# A nanobody on the Aeromonas head-tail joining protein

The nanobody in this design covers a mixed patch of the head-tail joining protein from Aeromonas. One loop presents prolines and a phenylalanine, followed by an arginine and a glutamine. Beside it lie leucine-bearing strands, a bit of helix and a small, polar loop.

The target sequence: MQISARKLSGEPATYTPKQGDPYPVTAFLAAENVMVGARSEPRHQIDLILPELVPPFARQGDQITLRGRQYRIDGLLEGSDNGTTLRVMVV

The starting nanobody: QVQLQESGGGLVQAGGSLRLSCAASGRTSSIQIMAWFRQTPGKEREFVAAILWKSGSPLYADSVKGRLTISRGNAKNTVSLQMNVLKPDDTAVYYCAALSWTPSGDSLYWGQGTQVTVSS

The predicted pose of the binder on its target:
């Protein structure tokens, strides 16, 4: 039982660090079009599996490609699912 | 800025235990993750353990799982690493790290390190 329930519901994605080669990850699109302020562009929330990250940090400016769309990380939210997942805010 | 100060390193026999501590000071309200890394001469720093700061949720490297425990410390803005059943391969400089998010971006801060030496 090494896979959290969130990982079972996740999809194949690609994590592209600002420095380094892209690598495959599991991602879950947890929320779409979350409004931040009246004039901000919509944000989205993506869950990542921390052990899949190298190192196990998500950094501002890193990209996630999910379902053919590129997202850029601009915030970290609190992790969930027994500490094996991390929710990030993306644009 | 965030400043990190490690303590608790030392010399211990194989099978023994040590408890490392790291205190954060400065602009600590922006810390999202605190972590421990270790490094031996000639190698890259190796991830050991991390804790999500608000939830207290831990994450471990496979090589230390079951032997090391990361937790928030008793003092404000501290993290601890309880190290049990130590092996000679655990000999390294242990660095505390903090990932901080500010309006100007994220930053990864490092302490100066504390030496752990495990003799056989």
């Amino acid at each position: 039982m090494q896979i959290s329930a969130r990982k079972l519901s996740g999809e194949p994605a690609t994590y592209t660090p600002k420095q380094g080669d892209p690598y495959p990850v599991t991602a879950f699109l947890a929320a779409e079009n979350v409004m931040v302020g009246a004039r901000s562009e919509p944000r989205h929330q993506i869950d990542l599996i921390l052990p899949e990250l190298v190192p196990p940090f998500a950094r501002q400016g890193d990209q996630i490609t999910l379902r053919g769309r590129q997202y850029r990380i601009d915030g970290l939210l609190e992790g969930s699912d027994n500490g094996t997942t991390l929710r990030v805010m993306v644009v | 800025q965030v400043q990190l100060q490690e303590s608790g390193g030392g010399l211990v026999q194989a099978g023994g235990s040590l408890r490392l501590s790291c205190a954060a000071s400065g602009r600590t309200s922006s810390i999202q993750i605190m972590a421990w890394f270790r490094q031996t001469p000639g190698k890259e720093r190796e991830f050991v353990a991390a804790i999500l700061w608000k939830s207290g949720s831990p994450l471990y490297a496979d090589s230390v799982k079951g032997r090391l425990t990361i937790s928030r410390g008793n003092a404000k803005n501290t993290v601890s690493l309880q190290m049990n059943v130590l092996k000679p391969d655990d000999t390294a400089v242990y660095y505390c790290a903090a990932l901080s998010w500010t309006p100007s971006g994220d930053s990864l801060y490092w302490g100066q390190g504390t030496q752990v030496t495990v003799s056989s």

Residues are numbered sequentially along each chain, without an antibody numbering scheme. The structures and binding effects described here may be plausible, but all are computed, and none is measured. Every replacement is in the nanobody, and each variant is compared with the parent sequence, the best design up to that point.

## CDR3 and the target's Arg59–Gln60 stretch

What happens with isoleucine 33 to valine and aspartate 106 to asparagine? The variant is predicted to bind far worse, and it has no reliable modelled position on the target. In the parent, Ile33 rests on the target's Phe57 and Leu76, while Asp106 forms a salt bridge with its Arg59 and hydrogen bonds with its Gln60. Valine shortens a hydrophobic contact and asparagine removes the charge, so either could be responsible.

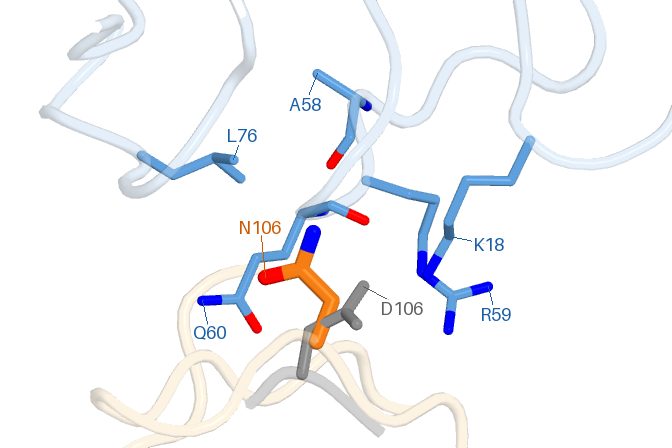
Aspartate 106 to asparagine, overlaid on the parent's pose, with the old side chain gray, the new one orange and target residues, including Arg59 and Gln60, blue. The close-ups each come from a single predicted structure, whose polar contacts are dashed; some don't hold up in repeat predictions, and the text doesn't count them.

How about leucine 52 to histidine with tryptophan 101 to threonine? A large loss is predicted, leaving the docking uncertain. Trp101 spreads across the target's Arg59, Gln60 and the stretch from Ile73 to Leu76, an area threonine is probably too small to cover. Histidine also brings polarity to a CDR2 position that meets the target's Leu50, Gly79 and Leu86.

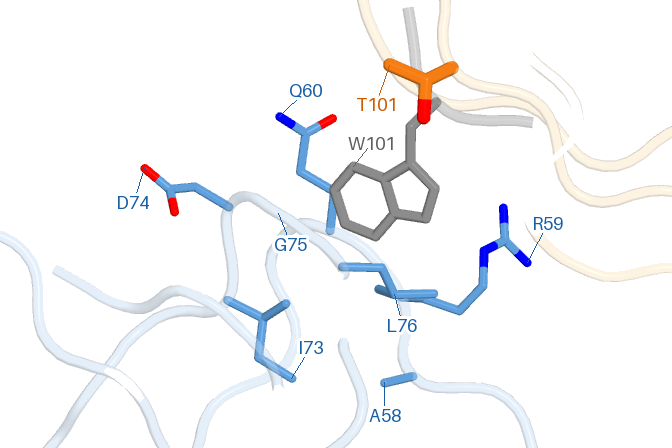
Tryptophan 101 to threonine on the parent's pose, near the target's Arg59, Gln60 and Leu76.

Where does tryptophan 101 to tyrosine lead when paired with aspartate 106 to leucine? The pair is expected to hurt badly, and no dependable complex emerges. Tyrosine keeps an aromatic ring, though a smaller one, while leucine cannot form a salt bridge with the target's Arg59. Whether tyrosine alone would serve remains open.

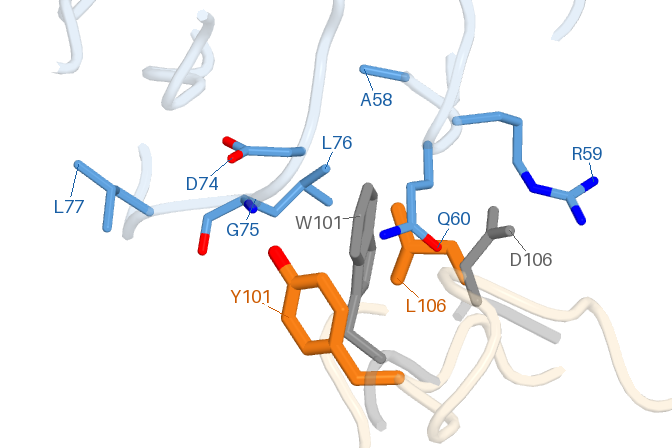
Tryptophan 101 to tyrosine and aspartate 106 to leucine, overlaid on the parent's pose by the target's Arg59, Gln60 and Leu76.

What comes of leucine 59 to arginine plus aspartate 106 to serine? Binding is predicted to be much worse, with no clear placement. The nanobody's Leu59 lies against the target's Leu50, Pro51 and Pro56, a nonpolar surface that probably suits a charge poorly. Serine can hydrogen bond, but lacks aspartate's charge.

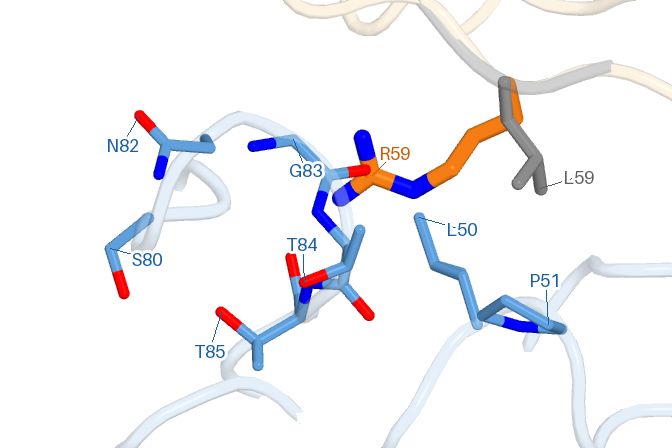
Leucine 59 to arginine on the parent's pose, near the target's Leu50, Pro51 and Thr84.

And aspartate 106 to glutamate together with leucine 108 to glycine? These are predicted to impair binding severely, and the pose becomes doubtful. Glutamate keeps the charge but carries it one carbon farther out, which may misalign it. Glycine removes the side chain that touches the target's Phe57, so the loss need not come from glutamate.

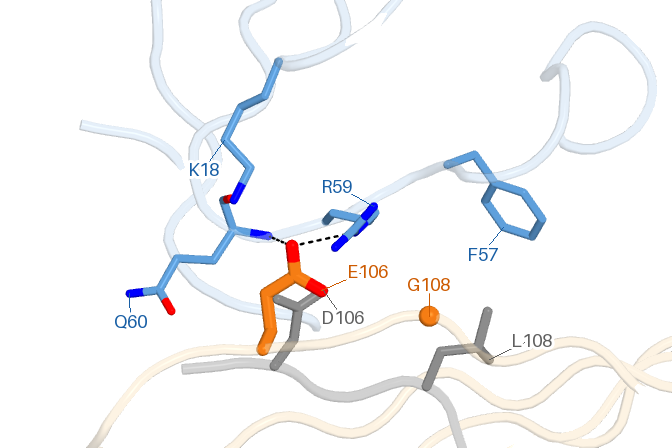
Aspartate 106 to glutamate and leucine 108 to glycine, with the target's Phe57, Arg59 and Gln60.

How does isoleucine 33 to valine fare alongside aspartate 106 to isoleucine? Again the predicted loss is large, without a trustworthy pose. Isoleucine offers only hydrocarbon where the parent makes polar bonds to the target's Arg59 and Gln60. Both Val33 variants also lose Asp106, so valine's own effect is unknown.

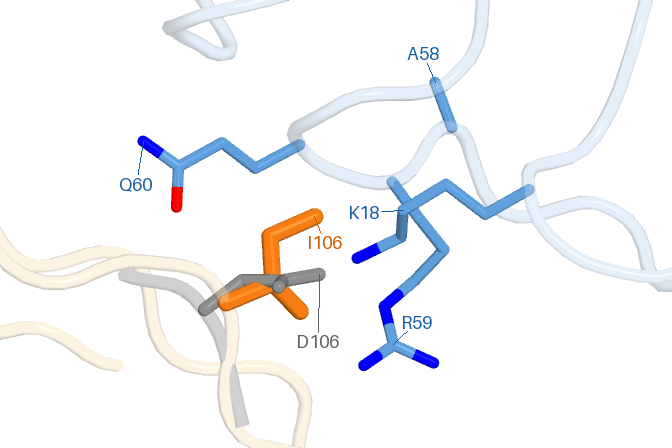
Aspartate 106 to isoleucine, overlaid on the parent's pose beside the target's Arg59 and Gln60.

What about proline 58 to tyrosine with aspartate 106 to asparagine? The combination is expected to hurt greatly, and the nanobody finds no convincing fit. Pro58 only grazes the target's Gly83, though it may shape CDR2. Asparagine has now accompanied large predicted losses with different partners, which points toward the missing charge without isolating it.

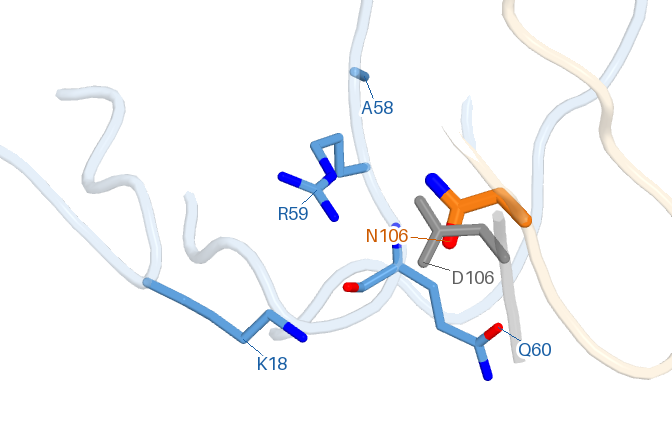
Aspartate 106 to asparagine near the target's Ala58, Arg59 and Gln60.

## CDR2 and CDR3 across the patch

What is the effect of leucine 59 to lysine and glycine 105 to proline? The variant is predicted to bind much worse, its orientation unresolved. Lysine, like arginine before it, brings a charge to the target's Leu50 and prolines. Gly105 just brushes the target's Gln60, but proline would restrict the backbone immediately before Asp106.

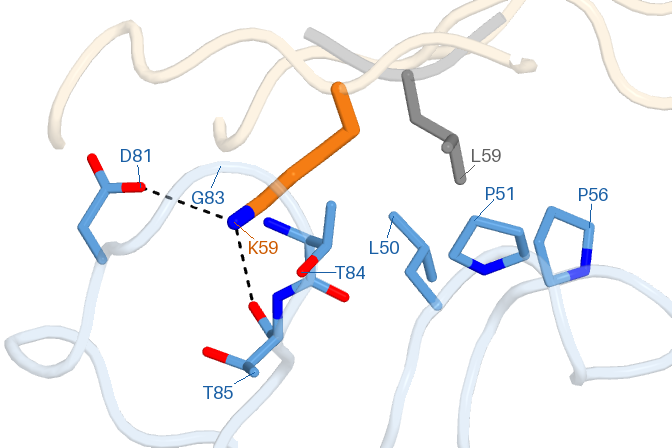
Leucine 59 to lysine, with the target's Leu50, Pro51 and Pro56.

How do serine 57 to threonine and aspartate 106 to arginine turn out? They bring a steep predicted loss and no credible docking. Threonine is a modest change at a position that skims the target's Gly83. The charge reversal looks the likelier cause, since it would set an arginine against the target's own Arg59.

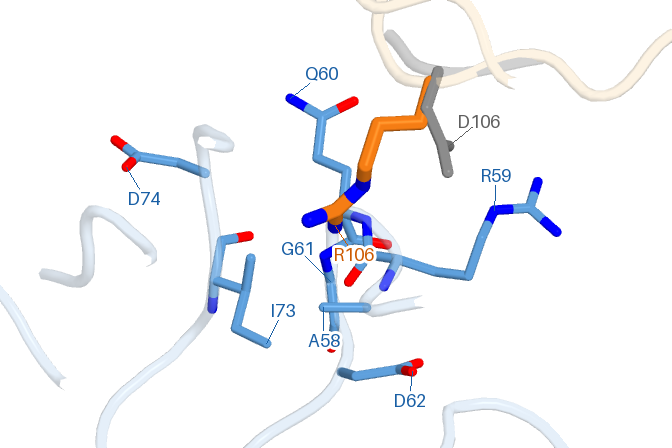
Aspartate 106 to arginine on the parent's pose, near the target's Arg59, Gln60 and Asp62.

What follows from leucine 52 to serine with leucine 99 to valine? Predicted binding is far worse, and the complex cannot be placed with confidence. Serine gives up most of the side chain that meets the target's Leu50 and Leu86. Valine has less reach than Leu99, which lies on the target's Phe57 and Arg59, so packing may thin at both sites.

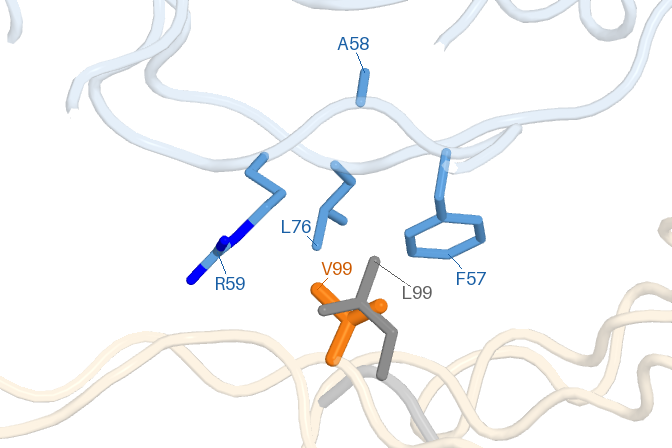
Leucine 99 to valine beside the target's Phe57, Ala58 and Arg59.

And glycine 105 to threonine combined with leucine 108 to phenylalanine? This pair is predicted to impair binding sharply, with no settled pose. A ring could in principle stack on the target's Phe57, but may not fit the space leucine occupies. Alternatively, CDR3 may need glycine's backbone freedom at 105.

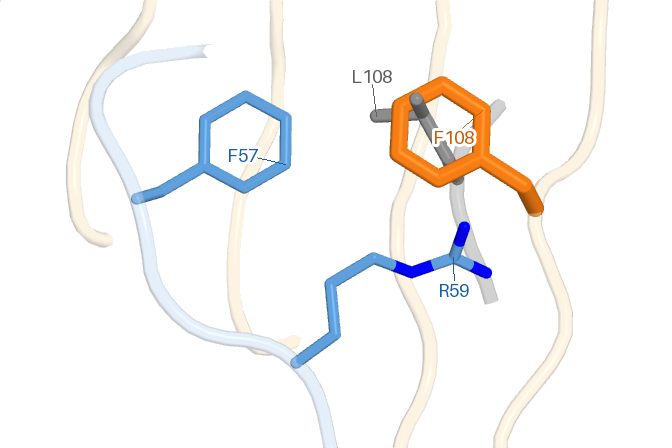
Leucine 108 to phenylalanine, with the target's Phe57 and Arg59.

What does serine 55 to asparagine do alongside tryptophan 101 to isoleucine? A major loss is predicted, and the binding geometry is unclear. Isoleucine is hydrophobic but lacks the broad, flat ring that spans the target's Arg59 and Leu76. Asparagine also enlarges Ser55, which sits against the target's Glu78.

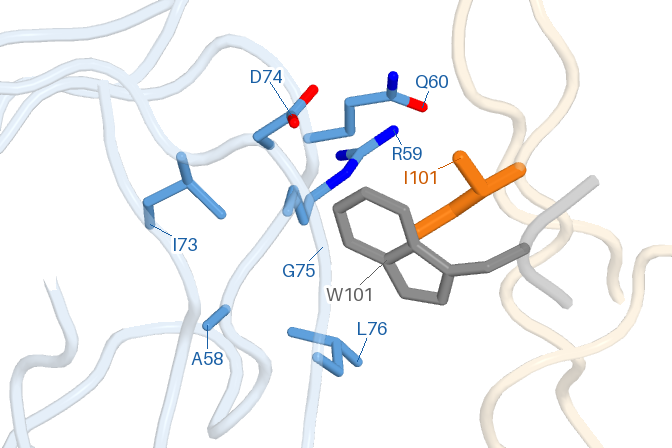
Tryptophan 101 to isoleucine near the target's Arg59, Gln60, Gly75 and Leu76.

## Around the target's Phe57

How does serine 55 to glutamine with leucine 108 to isoleucine compare? It is predicted to bind worse, though the drop is less severe than the earlier ones. Ile108 keeps the contact with the target's Phe57 and adds one with its Arg59. Gln55 only brushes the target's Glu78, Gly79 and Ser80, where serine was seated against Glu78. That looser fit may outweigh the added contact.

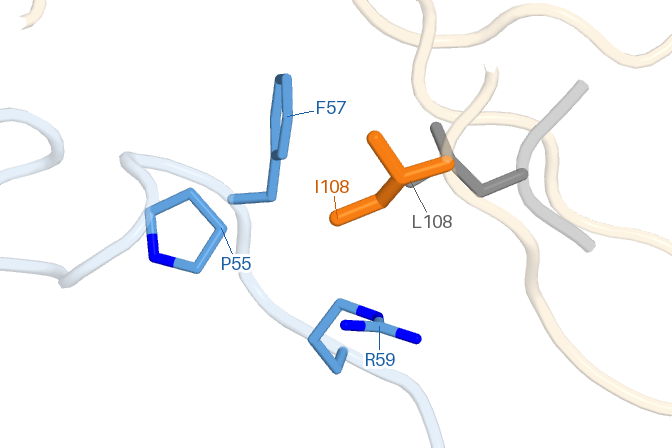
Leucine 108 to isoleucine, with the target's Pro55, Phe57 and Arg59.

What about alanine 35 to tyrosine and serine 55 to asparagine? These are expected to hurt considerably, leaving no reliable pose. Ala35 is already in contact with the target's Phe57, so a tyrosine could crowd that ring out. Asn55 appeared in another large predicted loss, however, and may share the blame.

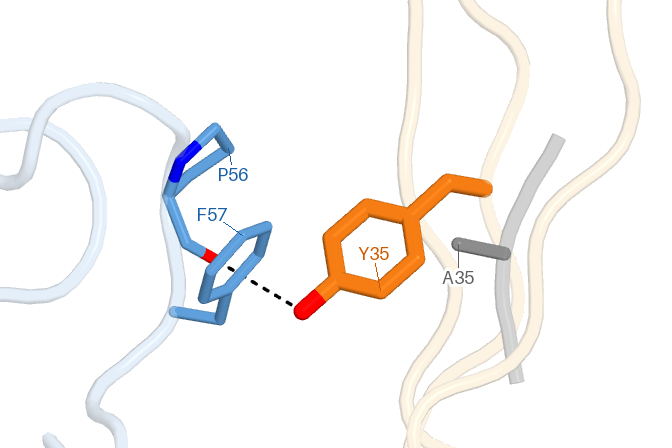
Alanine 35 to tyrosine beside the target's Pro56 and Phe57.

What results from leucine 99 to glutamine with proline 103 to arginine? The variant is predicted to bind better and becomes the parent sequence. Gln99 still lies on the target's Phe57 and trades leucine's contact with Arg59 for a hydrogen bond to the target's Ala58 backbone. Glutamine plausibly suits this spot because its carbon chain can pack while its amide bonds. Position 103 makes no lasting target contact before or after, but an indirect contribution remains possible.

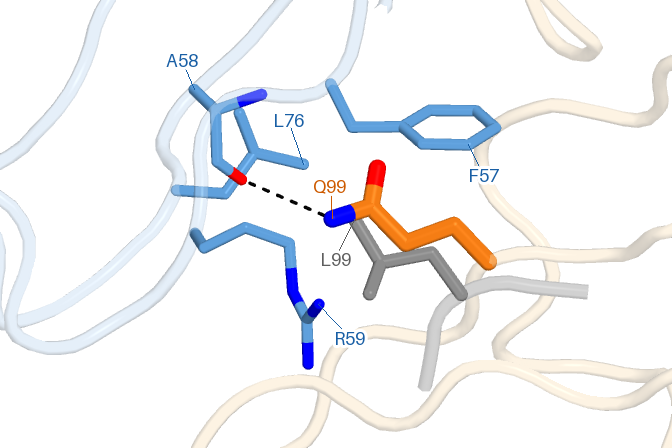
Leucine 99 to glutamine, with the target's Phe57, Ala58 and Arg59.

## CDR2 and the target's Asp81–Thr84 loop

With Gln99 and Arg103 in place, what do serine 57 to alanine and proline 58 to threonine do? They are expected to help, and both pass into the parent sequence. Ala57 keeps serine's contact with the target's Gly83 and adds Thr84, which Thr58 also touches lightly, where proline had no steady contact. Nearby, the nanobody's Leu52 and Ser55 now meet the target's Asp81, Ser55 with a hydrogen bond. CDR2 may be settling closer to this loop, though neither replacement can be credited alone.

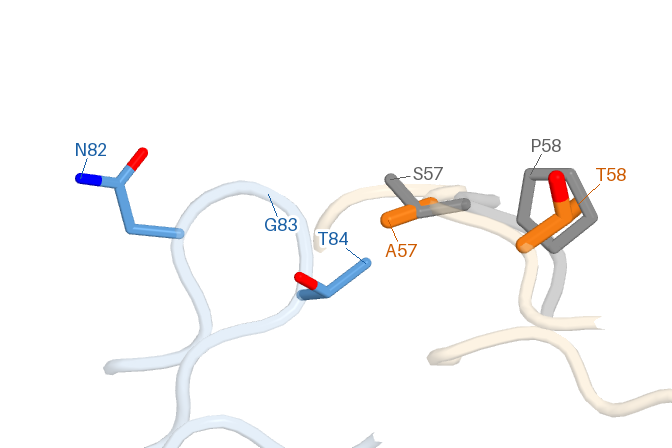
Serine 57 to alanine and proline 58 to threonine, with the target's Asn82, Gly83 and Thr84.

How does this parent take leucine 52 to valine and aspartate 106 to tyrosine? The predicted loss is large, and the docking becomes uncertain. Leu52 now reaches the target's Leu50, Asp81 and Thr84, where valine may fall short. Tyrosine is bulky and cannot reproduce the salt bridge to the target's Arg59.

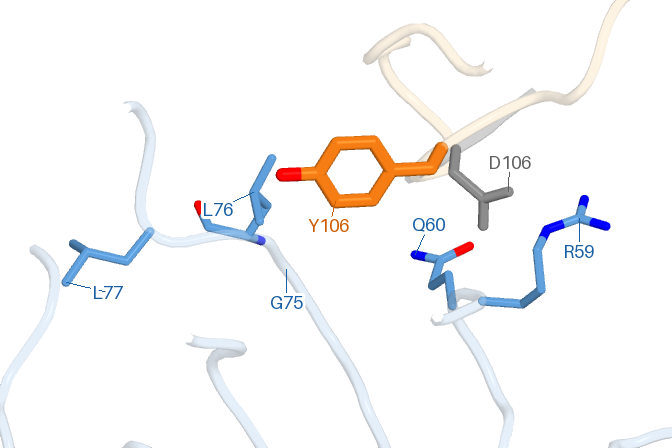
Leucine 52's companion replacement, aspartate 106 to tyrosine, overlaid on the parent's pose near the target's Arg59, Gln60 and Leu76.

And serine 55 to aspartate with leucine 108 to proline? They are predicted to impair binding heavily, with no dependable pose. Ser55 hydrogen bonds to the target's Asp81 and the backbone of its Gly83, and an aspartate there would probably repel Asp81. Proline could both distort CDR3 and weaken the contact with the target's Phe57.

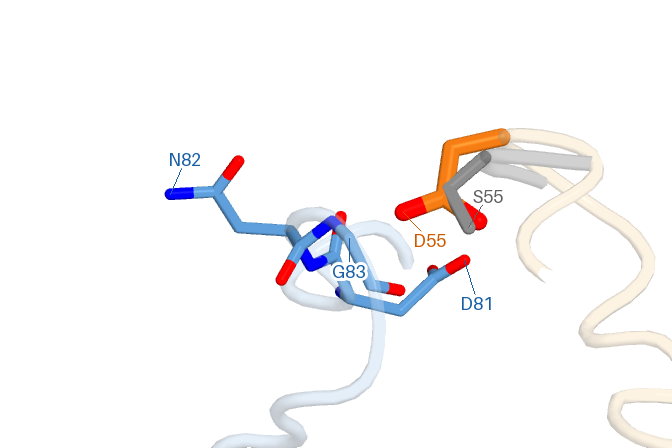
Serine 55 to aspartate beside the target's Asp81, Asn82 and Gly83.

## What this surface wants

The best design carries serine 57 to alanine, proline 58 to threonine, leucine 99 to glutamine and proline 103 to arginine. It is predicted to bind far better than the starting nanobody, although its modelled interface is only moderately confident.

Its sequence: QVQLQESGGGLVQAGGSLRLSCAASGRTSSIQIMAWFRQTPGKEREFVAAILWKSGATLYADSVKGRLTISRGNAKNTVSLQMNVLKPDDTAVYYCAAQSWTRSGDSLYWGQGTQVTVSS

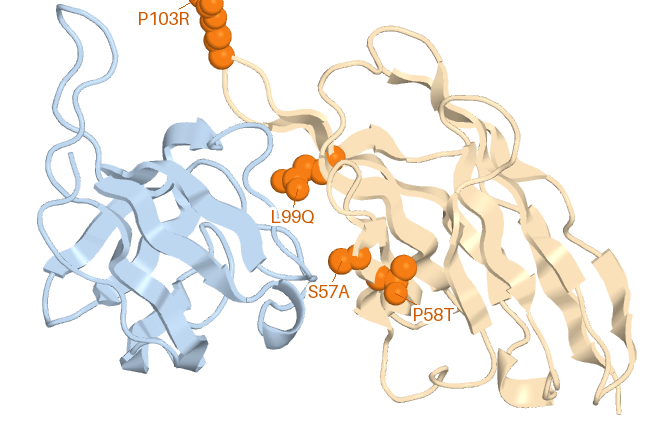
The whole final complex, with the target pale blue, the nanobody pale orange and side chains that differ from the start as orange spheres.

Because replacements came in pairs, preferences at single positions are inferences. The predictions favor surrounding the target's Phe57 with the nanobody's Ile33, a small Ala35, framework Phe37 and Leu108, plus a Gln99 that also bonds to the target's backbone. Leucines at 52 and 59 cover the target's Leu50, and Leu59 and framework Phe47 meet its Pro56.

In CDR3, they favor a broad tryptophan at 101, spanning the target's Arg59 to Leu76, and a short, negative aspartate at 106 to pair with Arg59. In CDR2, they favor a small hydrogen-bond donor at 55, facing the target's Asp81, with alanine and threonine at 57 and 58 beside its Gly83 and Thr84.

The changes to avoid are those that accompany predicted losses: replacing Asp106 or Gly105, shrinking Trp101 or Leu52, putting a positive charge at 59, enlarging Ser55 or making it acidic, and crowding or stripping the side chains around the target's Phe57.